Side-chain changes in a minibinder against a probable chorismate pyruvate-lyase

The target was probable chorismate pyruvate-lyase 1 from Pseudomonas entomophila: MDNLWTSLPLPGLSDDQRHWLFAPGSLTLRLKALGRFSLEVTQQRIDFPEPGEAHALGCTTDSPAWIREVALKIDDQVMVCARSLTPMRERRPAWPELAGYGGEPLGSMLYNTPDIHRGAFECQRPQADDPLSRLATSLGQPSGKLLARRSRFLRDGQPLLIAECFVEGFWALLQERSAPLKLAI

The starting design was a 94-residue minibinder: SDDEEAEEIEEKEIKLFLKLVPKNFKKVVEEEKVSEEQKEGFAKFLIKQTKKFIKQYKQPHKLSKAALFESPKRLERFAKRFVEASYRQFLASQ

The site centred on target strands carrying Gln43 to Asp47 and Trp66. On one side, binder helix 2 reached the target loop from Met88 to Pro93 and the region around Ala99. On the other, helix 3 met target Phe48, Thr61 and Asp62, while the binder loop between these helices lay against target Arg45 and Ile46.

All structures and binding outcomes here were computed by a model, not measured. In each round, a script changed the best binder so far, called the parent, and the variant was compared with that parent.

Round 1 tested Ala85Tyr, and predicted binding was greatly reduced. In helix 3, alanine had rested against target Asp62. Tyrosine kept that contact and reached target Phe48, but binder Arg81 lost its hydrogen bond to the target Thr61 backbone, and binder Phe53 left target Ile46. The ring was probably too bulky for the helix to sit as before.

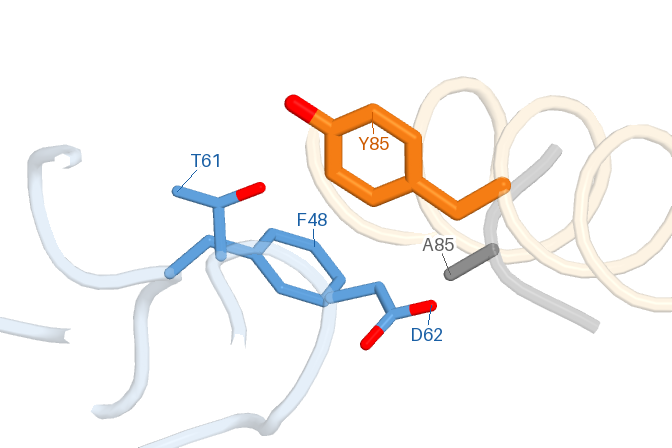
Ala85Tyr near target Phe48, Thr61 and Asp62, with the old side chain gray, the new one orange and target residues blue. Each close-up shows one of several predicted models, with close polar atoms joined by dashes; the text counts only contacts that most of the models share.

In round 2, Gln59Leu and Arg88Ser together reduced predicted binding. Leucine in helix 2 lay against target Glu90 and Arg91 but could not replace glutamine's hydrogen bond to the Glu90 backbone. Serine in helix 3 gave up arginine's salt bridge to target Asp62. Either polar loss could have been responsible.

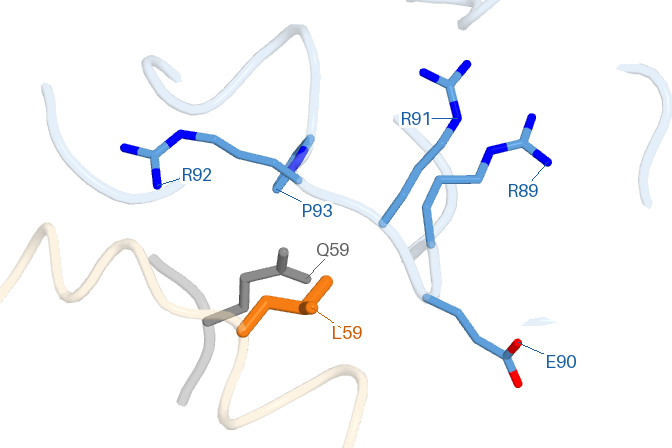
Gln59Leu beside the target loop from Arg89 to Pro93.

Round 3 combined Gln56Met with Glu70Pro; predicted binding improved, and this variant became the parent. Methionine in helix 2 covered target Met88, Arg89 and Glu90, as glutamine had. In the binder loop, proline traded a hydrogen bond to target Gln43 for packing against Arg45, and neighbouring binder Leu68 gained contact with target Ile46. Proline may have steadied the loop, although neither change was tested alone.

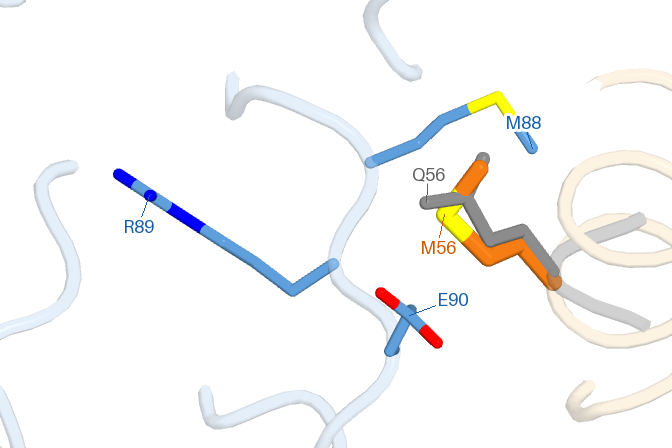
Gln56Met with target Met88, Arg89 and Glu90.

Ser64Val, in round 4, left predicted binding essentially unchanged and was not kept. Serine, late in helix 2, had no lasting target contact, whereas valine and binder Lys62 now both touched target Gly100. This extra contact brought no evident benefit.

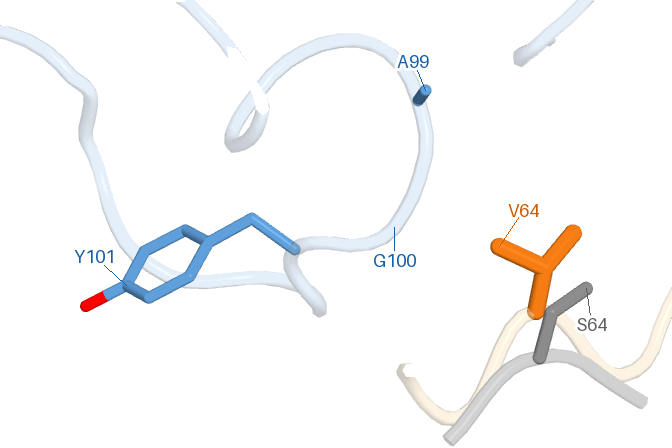
Ser64Val with target Ala99, Gly100 and Tyr101.

Round 5 introduced Pro60Val, His61Met, Ser64Val and Pro72Asp. Predicted binding improved, and all four were carried forward. Binder Val60 retained proline's contact with target Trp66 and exchanged Ala99 for Pro93, while binder Val64 now met target Trp66 and Ala99. Binder Leu63 gained target Pro96 and Ala99, but positions 61 and 72 stayed off the interface. Removing a proline from helix 2 may have let this nonpolar face settle, offsetting losses that included the hydrogen bond from binder Gln59.

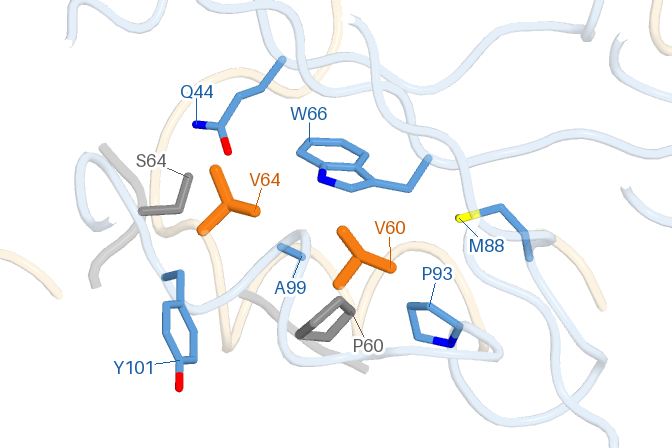
Pro60Val and Ser64Val with target residues including Trp66, Pro93 and Ala99.

With Met56Gln and Val60Lys in round 6, predicted binding was about the same, and the parent was retained. Glutamine still covered target Met88 to Glu90, though not Arg91 or Arg92. Lysine lay against target Trp66 and Met88, presumably using the hydrocarbon part of its side chain. The salt bridge to target Glu90 passed from binder Lys52 to Lys55.

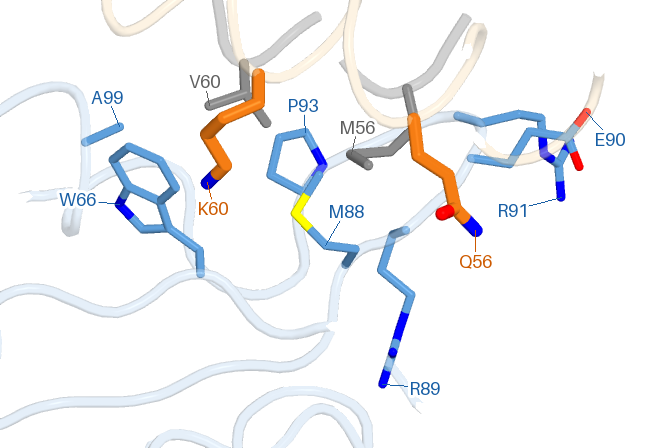
Met56Gln and Val60Lys near target Trp66, Met88 to Arg91 and Pro93.

Round 7 applied Val60Trp, Phe69Ile, Phe78Met and Ala85Asn, which sharply reduced predicted binding. Tryptophan touched a broad target patch including Trp66, Met88 and Leu98, but the binder shifted and the other changed positions lost steady contact. Binder Phe78 had previously covered target Ile46, Asp47, Phe48 and Pro64. The backbone hydrogen bond between binder Leu68 and target Ile46 also disappeared. More packing on one side apparently could not offset losses on the other.

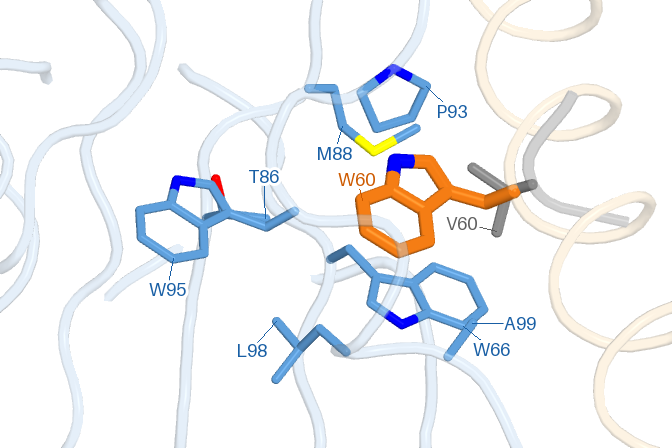
Val60Trp among target residues including Trp66, Thr86, Met88, Pro93 and Leu98.

In round 8, Leu68Tyr, Phe69Tyr, Pro70Asp and Arg74Trp reduced predicted binding. Binder Tyr68 lost leucine's packing against target Ile46 and Trp66 and its backbone hydrogen bond. Binder Tyr69 turned to target Glu40 and Thr42, and binder Asp70 made no stable contact. Tryptophan in helix 3 lay on target Arg45 but forfeited the salt bridge to Asp47. The loop's withdrawal from target Ile46 was a plausible cause.

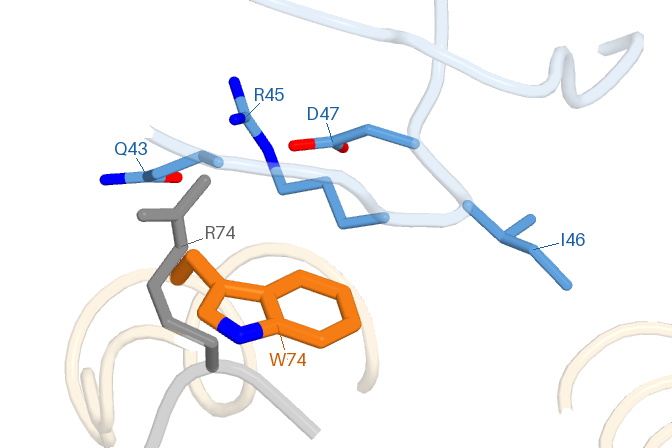
Arg74Trp with target Gln43, Arg45, Ile46 and Asp47.

Round 9 paired Phe53Gly with Ala67Gln, and predicted binding was reduced. Glycine removed the ring that had rested on target Ile46, while loop position 67 only grazed target Gln44 with either side chain. The glycine was the likelier cause, since it both removed nonpolar packing and tends to destabilise helices.

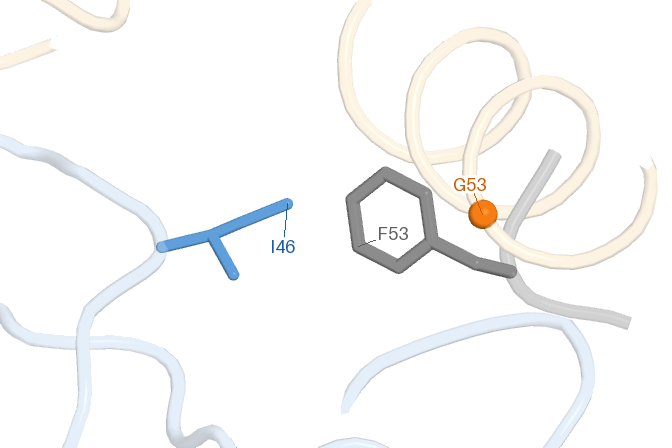
Phe53Gly beside target Ile46.

Round 10 tested Lys52Tyr, Leu63Glu, Arg81Leu and Arg88Lys. Predicted binding was greatly reduced. The binder could not be placed reliably, so its new contacts were unknown. In the parent, Lys52 and Arg88 had formed salt bridges to target Glu90 and Asp62, respectively. Binder Leu63 had covered target Pro96 and Ala99, and binder Arg81 had hydrogen-bonded to the target Thr61 backbone. Disturbing both helices at once may have been too much.

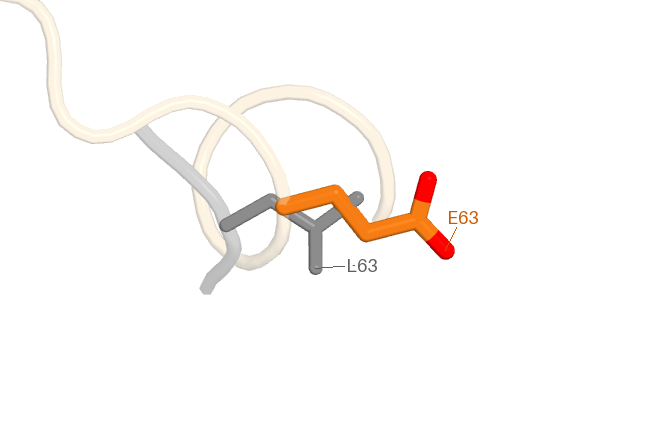
Leu63Glu, with the old binder laid onto the new pose and no target residue close enough to draw.

Glu4Asp, Val60Met, Met61His and Pro70Ser, in round 11, strongly reduced predicted binding. The binder adopted a different pose, with Asp4 of helix 1 against target Gly102 and Gly103. Binder Met60 kept target Trp66 and Pro93 and added Arg92, position 61 remained free, and serine lost proline's contact with target Arg45. The contacts did not reveal which change moved the binder.

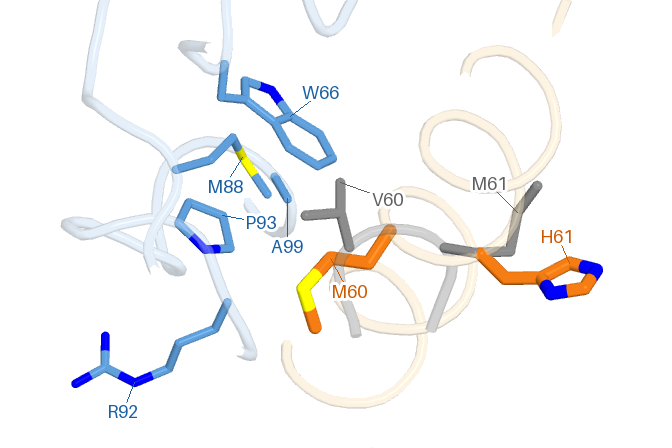
Val60Met and Met61His with target Trp66, Met88, Arg92, Pro93 and Ala99.

When Leu63Ala and Arg74Leu were combined in round 12, predicted binding was reduced. Alanine still reached target Ala99 but no longer Pro96. Leucine at 74 removed a positive charge from beside target Arg45, yet also removed the salt bridge to Asp47. The lost packing, the lost charge pair or both probably outweighed any relief of repulsion.

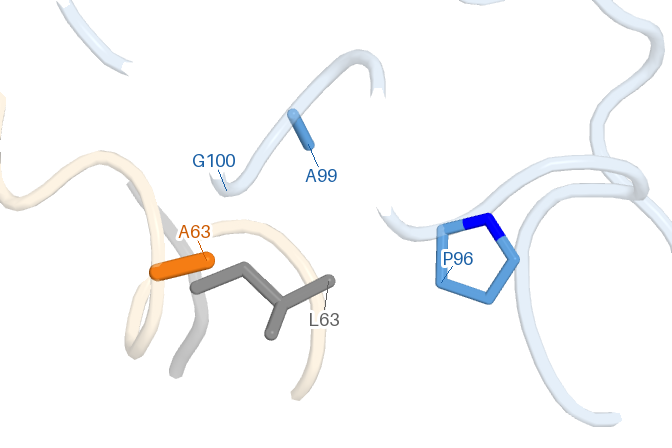
Leu63Ala with target Pro96, Ala99 and Gly100.

Round 13 introduced Gln59Glu, Val60Asp, Leu68Met and Phe69Leu, and predicted binding was slightly reduced. Glutamate had no steady partner, and aspartate, short and charged, lost valine's packing against target Trp66. The loop changes were conservative: both residues packed against target Ile46, methionine preserved the backbone hydrogen bond, and leucine's backbone added one to target Arg45. This may have limited the cost.

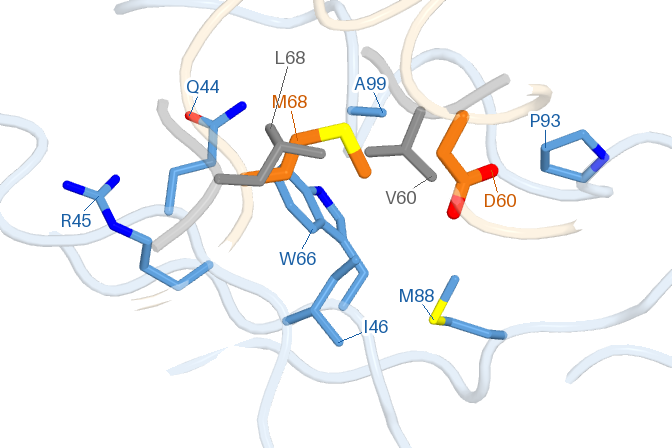
Leu68Met and Val60Asp near target Gln44 to Ile46, Trp66, Met88 and Pro93.

In round 14, Leu63Trp with Pro70Tyr reduced predicted binding. Tryptophan added target Arg92 and Pro93 to leucine's contacts, and tyrosine exchanged target Arg45 for Gln43 and a hydrogen bond to the Thr42 backbone. However, binder Lys52 lost its salt bridge to target Glu90, and binder Val64 left target Ala99. The larger rings may have gained contact at the expense of fit elsewhere.

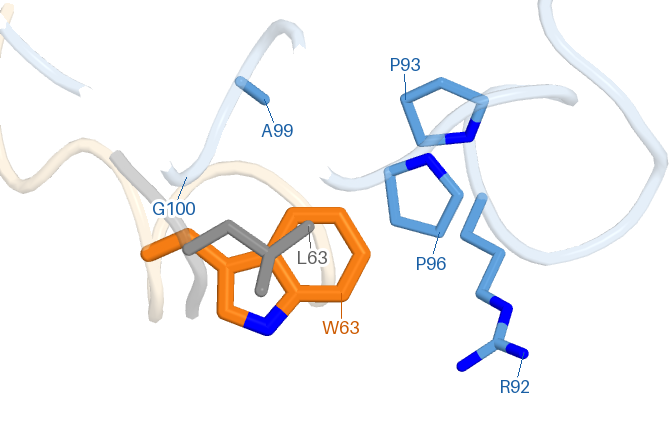
Leu63Trp with target Arg92, Pro93, Pro96, Ala99 and Gly100.

Round 15 tested Phe69Tyr alone. Predicted binding improved slightly, making this the new parent. Where phenylalanine had packed against target Ile46, tyrosine hydrogen-bonded to that residue's backbone. Binder Val60 gained contact with target Ile46 and binder Arg74 bonded to target Gln43, while binder Leu68 lost its backbone hydrogen bond and Pro70 left target Arg45. These trades may explain the small net gain.

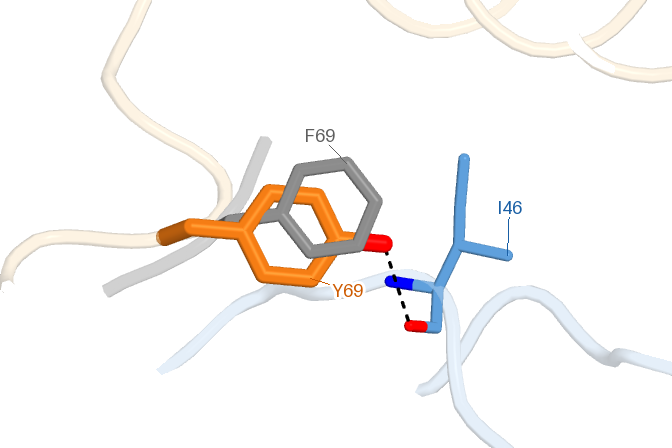
Phe69Tyr beside target Ile46.

Met56Gln, Val64Pro, Tyr69Phe and Arg74Asn left predicted binding about unchanged in round 16 and were not adopted. Glutamine matched methionine's contacts, and phenylalanine returned to packing against target Ile46. Proline lost target Gln44 and Trp66, while asparagine shed both the bond to target Gln43 and the charge conflict with Arg45. A new salt bridge from binder Lys55 to target Glu90 may have helped balance the losses.

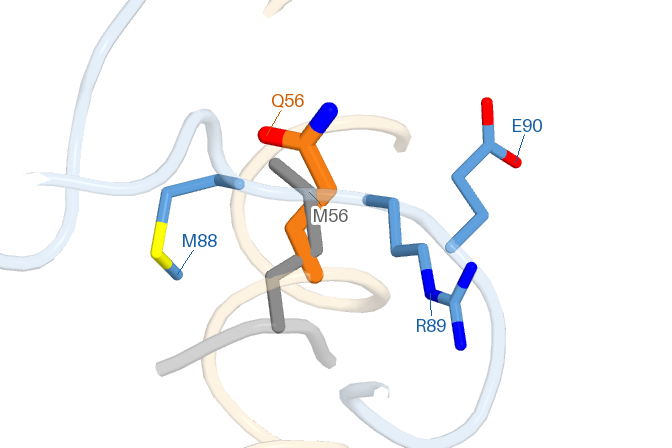
Met56Gln with target Met88, Arg89 and Glu90.

Round 17 tested Leu63Ile; predicted binding was effectively unchanged, so the parent stood. Isoleucine touched target Trp66, Pro93 and Pro96 just as leucine had, suggesting that this patch accepted either branching pattern in a nonpolar side chain of that size.

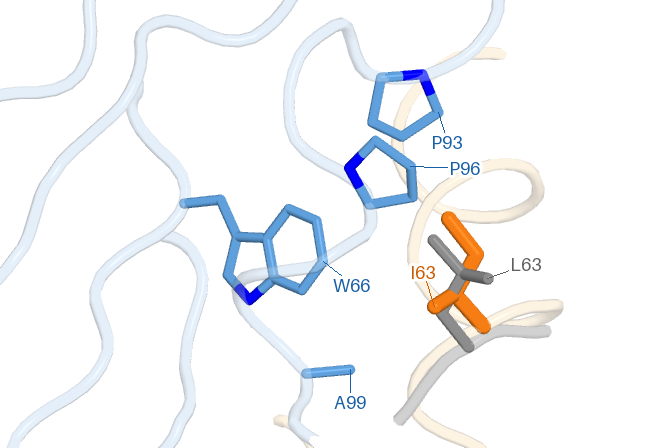
Leu63Ile with target Trp66, Pro93, Pro96 and Ala99.

The best design was that of round 15, carrying Gln56Met, Pro60Val, His61Met, Ser64Val, Phe69Tyr, Glu70Pro and Pro72Asp. Its predicted binding was greatly improved over the start, and its interface was modelled with confidence.

Its sequence was: SDDEEAEEIEEKEIKLFLKLVPKNFKKVVEEEKVSEEQKEGFAKFLIKQTKKFIKMYKQVMKLVKAALYPSDKRLERFAKRFVEASYRQFLASQ

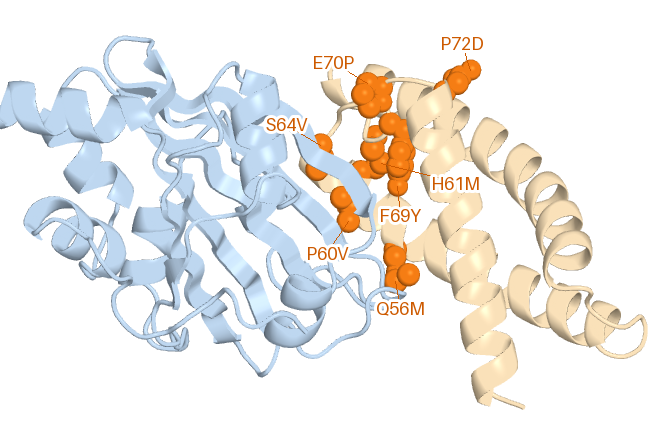
The whole final complex, with the target pale blue, the binder pale orange and side chains that differ from the start as orange spheres.

Overall, the predictions favored a nonpolar binder face over target Ile46, Trp66, Met88, Pro93 and Pro96. Binder Phe53, Tyr57 and Phe78 supplied rings around target Ile46, and binder Val60, Leu63, Val64 and Leu68 supplied moderately sized aliphatic groups. Isoleucine served equally at 63, and in the loop Tyr69 was slightly preferred to phenylalanine. Binder Pro70 arrived with a predicted gain, and every variant that replaced it fared worse, though always alongside other changes.

At the edges, the predictions favored polar partners: a binder lysine at 52 or 55 for target Glu90, and binder Arg81, Arg88 and Gln89 for the target loop at Thr61 and Asp62, with a small residue at 85. Glutamine at 56, lysine at 60, proline at 64 and asparagine at 74 were tolerated in combinations. The clearest change to avoid was tyrosine at 85. On the weaker evidence of combined changes, the predictions also disfavored removing the rings at 53 or 78, placing large aromatics at 60, 63 or 68, shrinking or charging position 63, putting hydrophobic residues at 74, and replacing the arginines at 81 and 88.